# A nanobody against an HsdR N-terminal domain

A tryptophan on a helix is the landmark of this site, with the target's N-terminal methionine and a pair of strand-borne lysines also facing the binder. The target is a type I restriction enzyme HsdR N-terminal domain-containing protein from Flammeovirgaceae, and the binder is a nanobody. All structures and binding outcomes here are computed, and none is measured.

Target sequence: MKLNLPPFDHKLQKREGKIYILDIIRKKYVLLFPEEWVRQHFIHFLLNEDYPKSLIQIEKGHQYNTLKRRTDLVAYSRNGKPFLLVECKAPHIKMNDAVLKQTMAYNQSYNAPFACVTNGVDHIFLSYNTTTKNYDRINQLPVFAKAL

Starting nanobody: QVQLQESGGGLVQPGGSLRLSCAASGFTVDKGTMGWFRQAPGKEREFVAASLSYIDFTNYADSVKGRFTISTDNAKNTVYLQMNSLNSGDTAVYYCAAQGEDGPFDDSADGYAYWGQGTQVTVSS

Numbering is sequential along each chain rather than by an antibody scheme. Each round mutates the running best, initially the starting nanobody, and is compared with it.

## The target's N-terminus and strands

Round 1 puts glycine in place of Ser53 and alanine in place of Ile55, both in CDR2; the binder is now predicted to bind much more readily. Gly53 keeps the backbone hydrogen bond to target Met1, while Ala55 leaves target Leu32 but stays against Trp37. Binder Asp30, Tyr54 and Asp56 gain contacts with Met1, suggesting that smaller side chains let the loop settle closer. Both mutations carry forward.

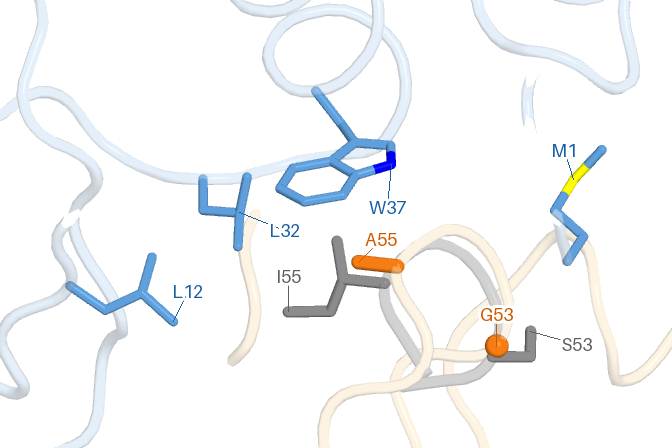
Alanine in place of Ile55 and glycine in place of Ser53 near target Met1, Leu32 and Trp37, with old side chains gray, new ones orange and target residues blue. Dashes in these pictures mark polar contacts in a single prediction; the discussion ignores those that don't recur across predictions.

Round 2 tries leucine in place of Phe57 and, in CDR3, glutamate in place of Asp107. Per the model, this probably boosts affinity. Leu57 rests on target Leu12 as phenylalanine does, and Glu107 retains the salt bridge to target Lys14 and the backbone bond to Gly17. Binder Asp102 gains a hydrogen bond to the backbone of target Glu35, despite their like charges. The contacts do not single out a cause, and both mutations are kept.

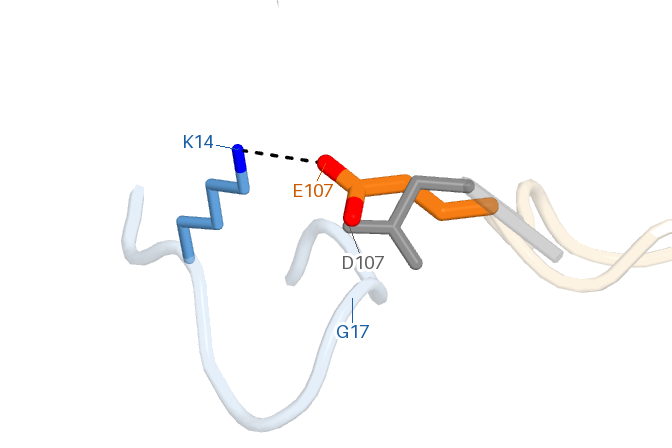
Glutamate in place of Asp107, with target Lys14 and Gly17.

## Around the target's Trp37

After round 3, with leucine in place of Tyr54 and alanine in place of Asp56, the binder likely binds far more loosely. No reliable complex emerges. In the running best, Tyr54 spreads over target Met1, Leu32, Phe33, Pro34 and Trp37, and Asp56 bonds to the Met1 backbone. Losing the ring, that bond or both may be responsible.

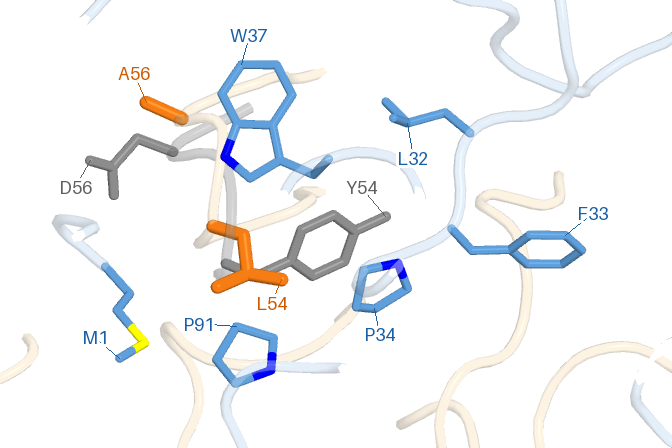
Leucine in place of Tyr54 and alanine in place of Asp56, with target Met1, Phe33, Pro34 and Trp37.

The short version for round 4, histidine in place of Tyr54 and threonine in place of Asp106: likely much worse binding. His54 keeps its backbone bond to target Trp37 but packs only against Pro34 and Pro91, so this smaller, more polar ring seems a poor cover for the nonpolar patch. Neutral Thr106 also forfeits the salt bridge to target Lys18.

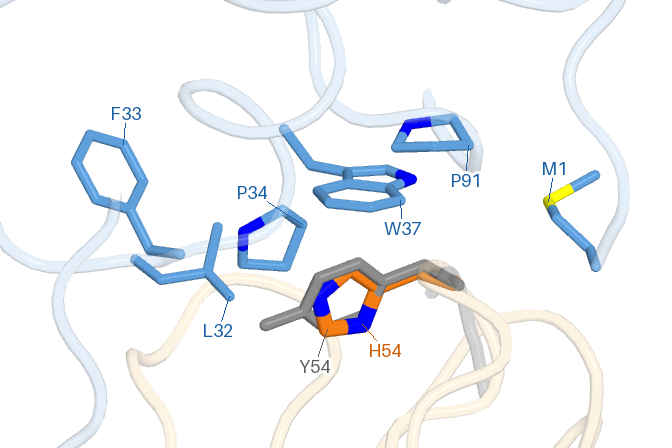
Histidine in place of Tyr54, with target Phe33, Pro34, Trp37 and Pro91.

In round 5, restoring serine in place of Gly53 and isoleucine in place of Ala55 probably impairs binding severely. Both positions keep their partners, but binder Asp30 and Tyr54 lose hold of target Met1. This mirrors round 1 and supports the idea that the added bulk holds neighbouring residues off the target.

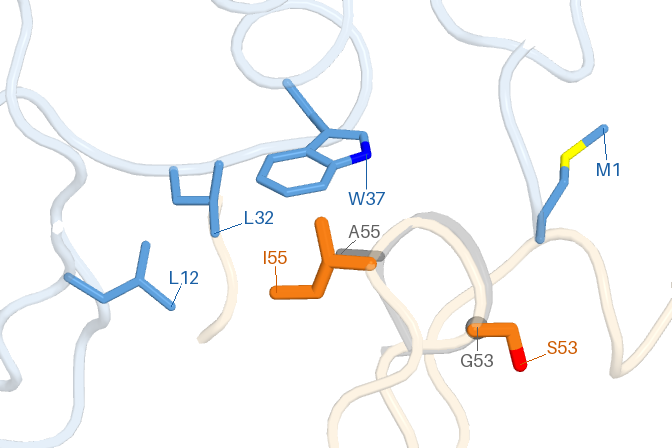
Isoleucine in place of Ala55 and serine in place of Gly53, with target Met1, Leu32 and Trp37.

Round 6 puts asparagine in place of Asp30, in CDR1, and arginine in place of Tyr54; the binder is now expected to bind far less readily. The model cannot place it with confidence. Arginine would bring charge to a nonpolar patch, and asparagine removes an acid from beside the target's presumably positive N-terminus.

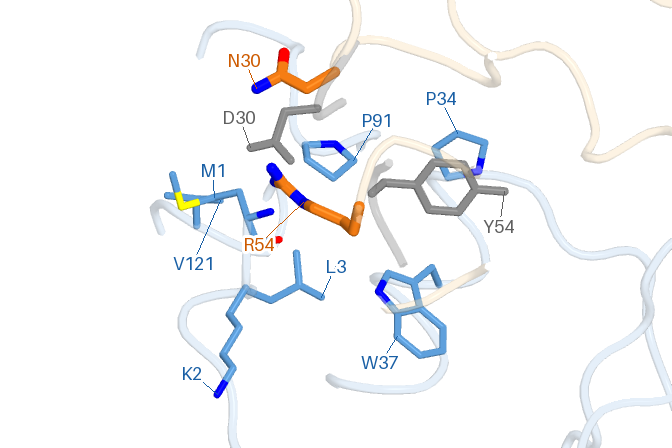
Arginine in place of Tyr54 and asparagine in place of Asp30, with target Met1, Pro34, Trp37 and Pro91.

Round 7 tries tyrosine in place of Ala55 and asparagine in place of Phe105. Per the model, affinity probably falls sharply. Tyr55 spreads onto target Leu32, Phe33 and Pro34, perhaps competing with binder Tyr54, and binder Asp30 loses target Met1. Asn105 still touches target Lys18 but gives up the packing on Ile19 and the backbone bond to Leu32.

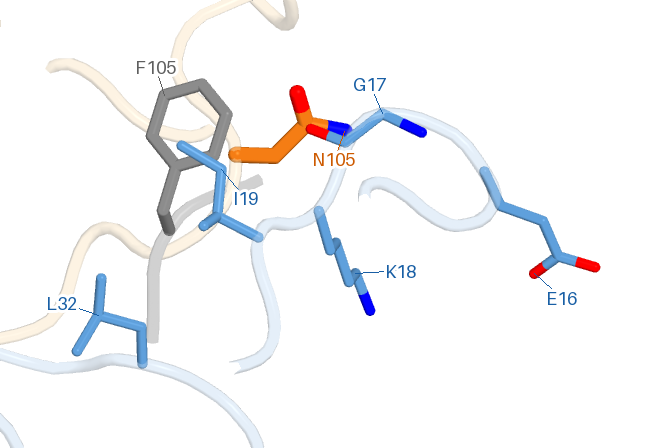
Asparagine in place of Phe105, with target Lys18, Ile19 and Leu32.

After round 8, with threonine in place of Lys31, tryptophan in place of Tyr54 and alanine in place of Gly103, the binder likely binds tighter. Thr31 adds target Pro91 to the contacts with Met1 and His92. Trp54 leaves Met1 but covers Leu32, Phe33, Pro34 and Trp37, a nonpolar surface that should suit its broad ring. Ala103, like glycine, only grazes the target, although binder Asp102 now reaches target Ala90 and binder Pro104 reaches Phe33. The three mutations carry forward and share the credit.

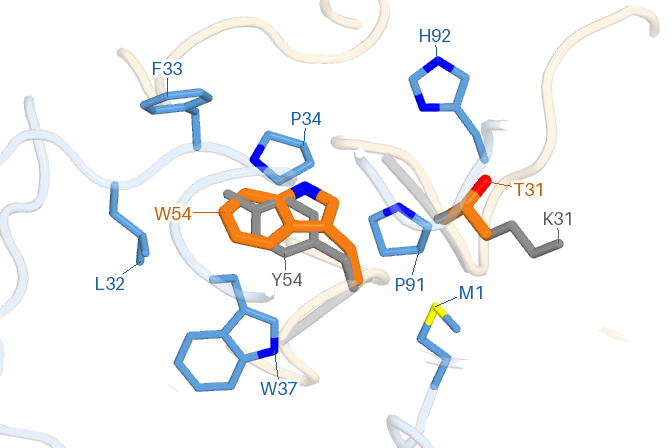
Tryptophan in place of Tyr54 and threonine in place of Lys31, with target Met1, Trp37, Pro91 and His92.

The short version for round 9, leucine in place of Trp54 and glutamate in place of Asp102: binding is predicted to be much weaker. Leu54 touches target Met1 and Pro91 but loses Leu32, Phe33 and the backbone bond to Trp37, suggesting that hydrophobicity alone is not enough. The longer Glu102 leaves target Phe33, Ala90 and Glu35 for His92.

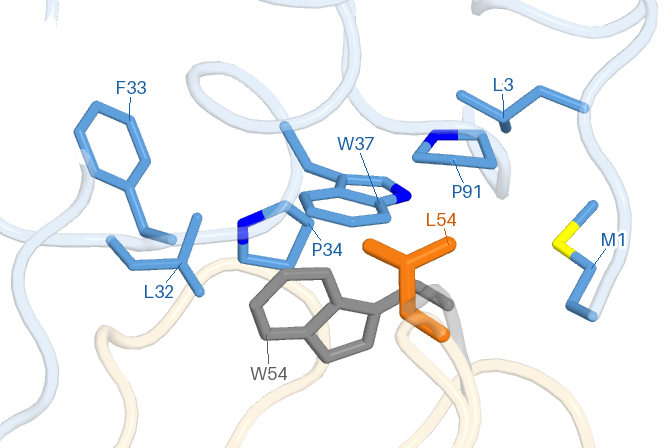
Leucine in place of Trp54, with target Leu32, Phe33, Pro34 and Trp37.

## CDR3 and the neighbouring loops

In round 10, aspartate in place of Gly53, glutamate in place of Phe105 and tyrosine in place of Asp106 probably make little difference to binding. Asp53 keeps the backbone bond to target Met1. Glu105 lies against target Lys18, while Tyr106 gives up the salt bridge there but takes over Phe105's partners, Ile19 and the Leu32 backbone. One ring may be standing in for the other. The running best is unchanged.

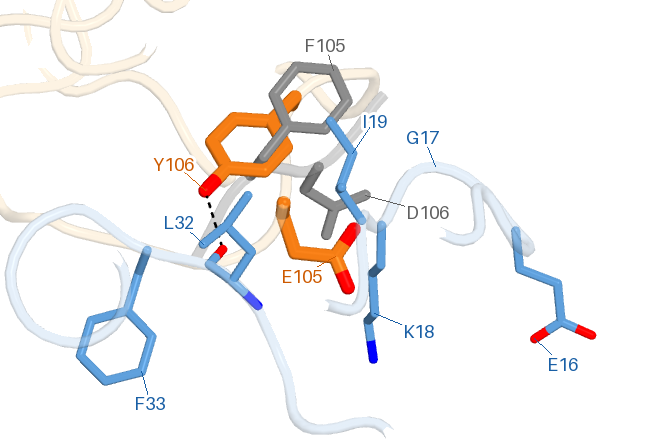
Tyrosine in place of Asp106 and glutamate in place of Phe105, with target Lys18, Ile19 and Leu32.

Round 11 puts tyrosine in place of Trp54 and isoleucine in place of Ala55; the binder is now predicted to bind less readily. Tyr54 keeps tryptophan's partners and Ile55 adds target Leu32, but binder Pro104 loses target Phe33. The contacts explain little, although isoleucine at 55 also features in the loss in round 5.

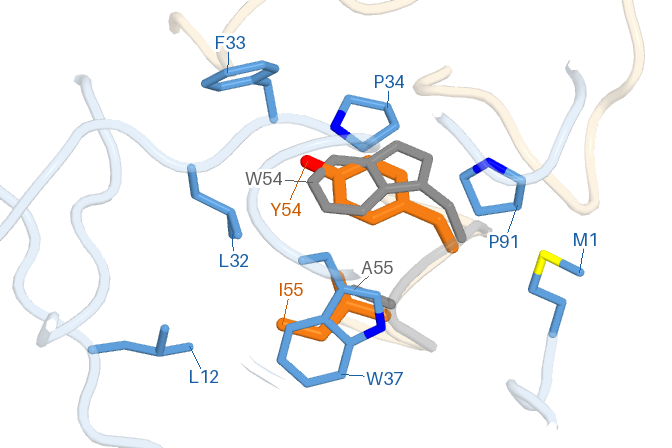
Tyrosine in place of Trp54 and isoleucine in place of Ala55, with target Leu32, Phe33 and Trp37.

Round 12 tries threonine in place of Asn59 and arginine in place of Phe105. Per the model, this probably lowers affinity. The binder shifts, and Thr59 trades the hydrogen bond to target Lys14 for packing on Gly17 and Ile19. Arg105 leaves target Ile19 and Leu32 for Phe33 and a salt bridge with Glu35, while binder Asp102 loses its bond to Glu35. The new charge pair apparently does not repay the rearrangement.

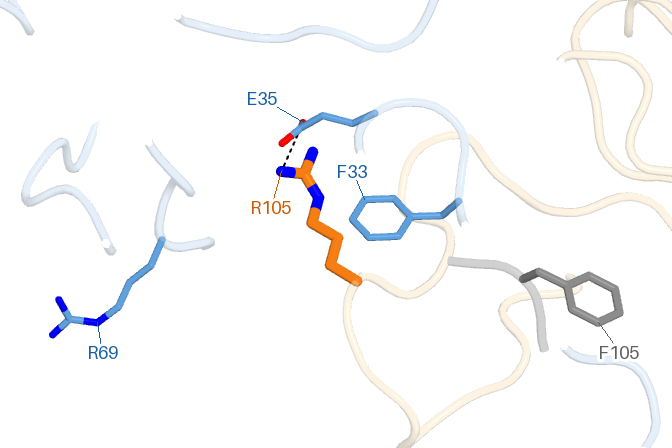
Arginine in place of Phe105, with the old binder laid onto the new pose near target Phe33, Glu35 and Arg69.

After round 13, with arginine in place of Phe105 and tryptophan in place of Asp106, the binder likely binds much more loosely. Trp106 covers target Lys18, Ile19 and Leu32, but Arg105 hardly reaches the target. The salt bridges to target Lys14 and Lys18 both disappear. Unlike round 10, this exchange makes the loop more positive, which should suit those lysines poorly.

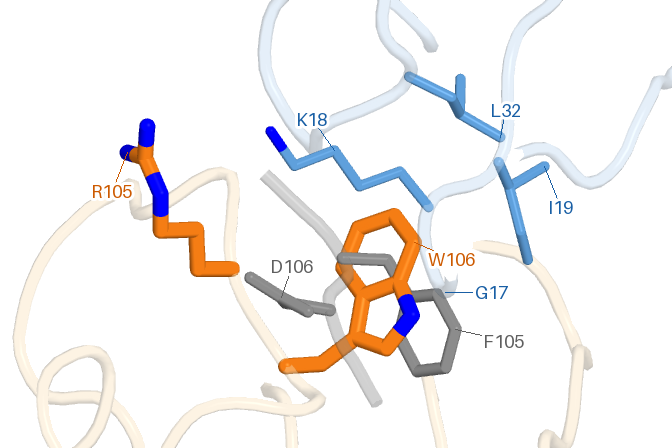
Tryptophan in place of Asp106 and arginine in place of Phe105, with target Lys18, Ile19 and Leu32.

The short version for round 14, isoleucine in place of Thr31 and lysine in place of Ala55: likely far worse binding. Ile31 loses target Pro91. Lys55 gains a hydrogen bond to target His10 and packing on Leu12 and Leu32, but burying a long, charged side chain among nonpolar residues may cost more than those contacts return.

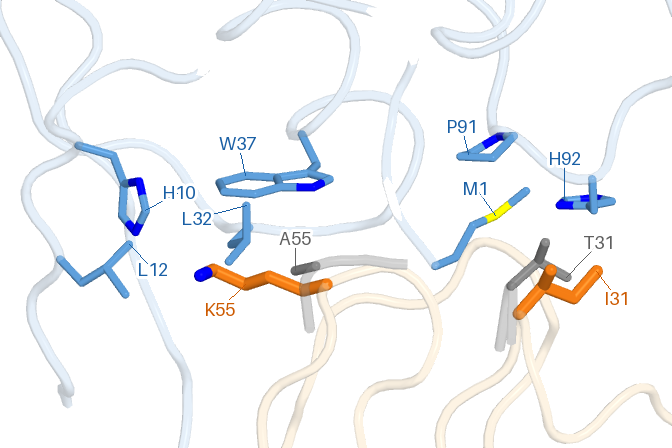
Lysine in place of Ala55 and isoleucine in place of Thr31, with target His10, Leu12, Trp37 and Pro91.

In round 15, methionine in place of Leu52, tryptophan in place of Ala55 and methionine in place of Phe105 probably impair binding greatly. No dependable pose results. Leu52 only brushes target Ile19 in the running best, so crowding at 55 or loss of the ring at 105 is a more plausible cause, though neither is isolated.

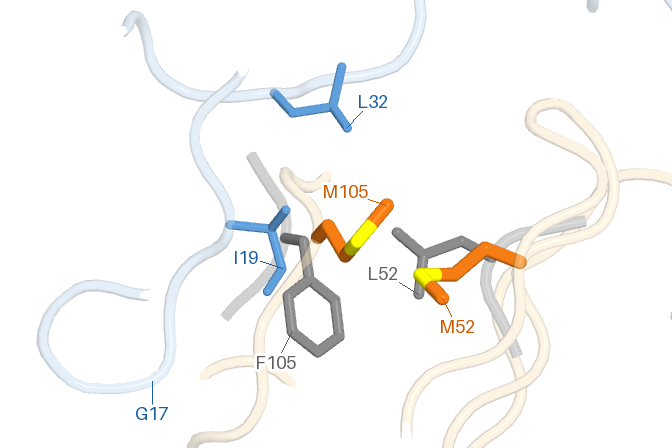
Methionine in place of both Phe105 and Leu52, with target Gly17, Ile19 and Leu32.

Round 16 puts serine in place of Asp30 and tyrosine in place of Trp54; the binder is expected to bind about as before. Ser30 nearly lets go of target Met1, but binder Asp56 picks it up. Tyr54 again matches tryptophan's contacts, which points toward Ile55 as the liability in round 11. Neither mutation is kept.

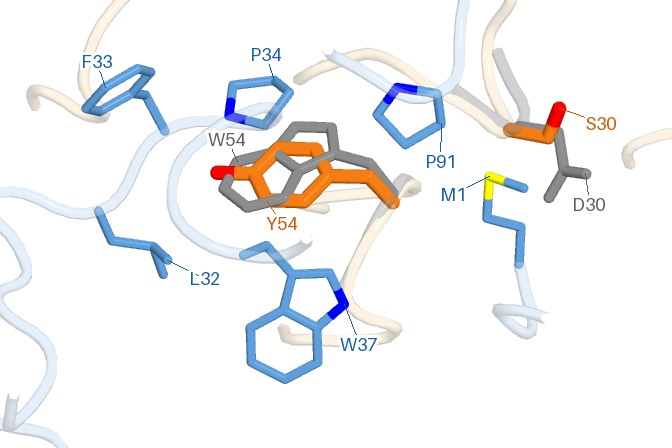
Tyrosine in place of Trp54 and serine in place of Asp30, with target Met1, Phe33, Pro34 and Trp37.

Round 17 tries histidine in place of Phe105 and methionine in place of Glu107. Per the model, affinity probably drops. His105 preserves the contacts with target Ile19 and Leu32, and Met107 those with Gly17. Uncharged methionine cannot pair with target Lys14, a plausible cause, though histidine's polarity may contribute.

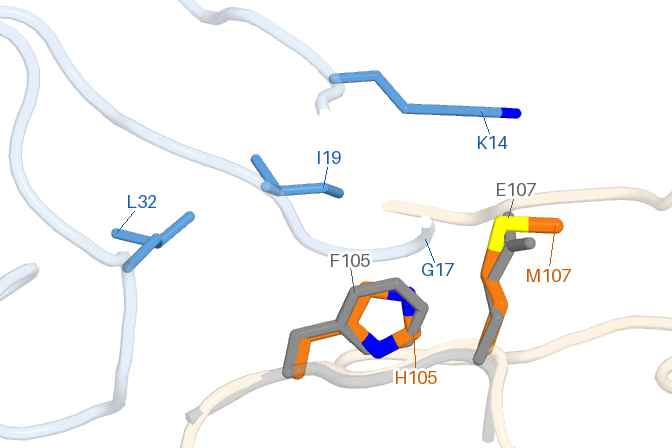
Histidine in place of Phe105 and methionine in place of Glu107, with target Lys14, Gly17, Ile19 and Leu32.

After round 18, with arginine in place of Ala55, aspartate in place of Asn59 and asparagine in place of Asp106, the binder likely binds far more loosely. Asp59 gains a salt bridge to target Lys14 as Asn106 loses the one to Lys18. Arg55 reaches target His10 and Leu32, much like lysine in round 14, and may be similarly ill-suited beside Trp37.

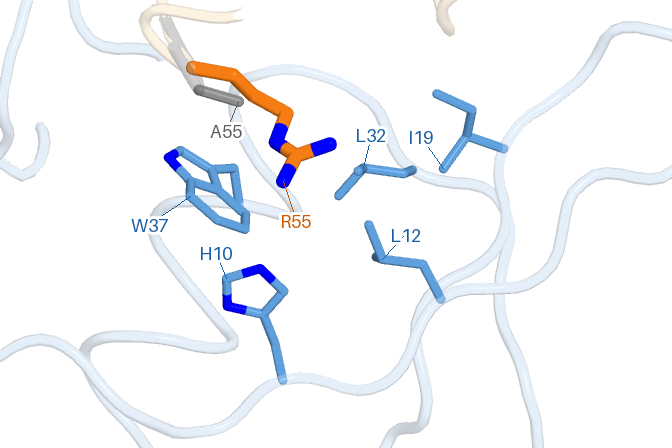
Arginine in place of Ala55, with target His10, Leu32 and Trp37.

## The whole interface

The best design overall comes from round 8 and carries the mutations of rounds 1, 2 and 8. Its interface is modelled with confidence, and it is predicted to bind much better than the starting nanobody.

Final nanobody: QVQLQESGGGLVQPGGSLRLSCAASGFTVDTGTMGWFRQAPGKEREFVAASLGWADLTNYADSVKGRFTISTDNAKNTVYLQMNSLNSGDTAVYYCAAQGEDAPFDESADGYAYWGQGTQVTVSS

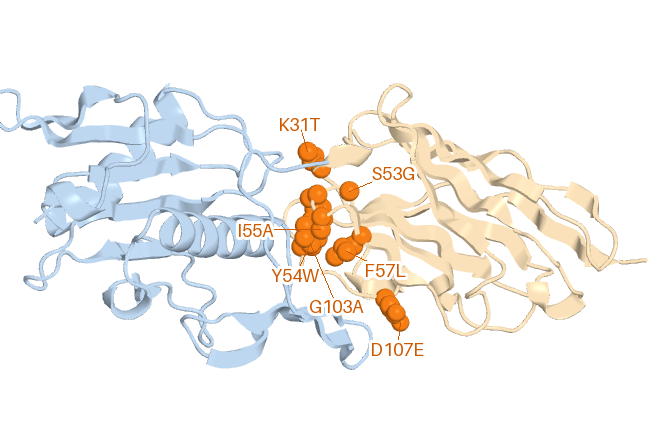
The final complex, with the target pale blue, the binder pale orange and side chains that differ from the start as orange spheres.

The predictions favor a large aromatic residue, tryptophan or tyrosine, at binder position 54, covering target Leu32, Phe33, Pro34 and Trp37, with a small alanine beside it at 55. Position 53 bonds to target Met1 through its backbone and accepts glycine or, in one combination, aspartate. Binder Thr31 fits against target Met1, Pro91 and His92, and binder Leu57 against target Leu12.

In CDR3, they favor a ring over target Ile19, supplied by Phe105 or possibly by tyrosine at 106, and acidic residues facing the target's lysines, with Asp106 at Lys18 and Glu107 at Lys14. They disfavor leucine, histidine or arginine at 54, bulk or positive charge at 55, and arginine at 105, even where these make new contacts. Because every round combines mutations, these preferences are inferred from recurring patterns rather than established one residue at a time.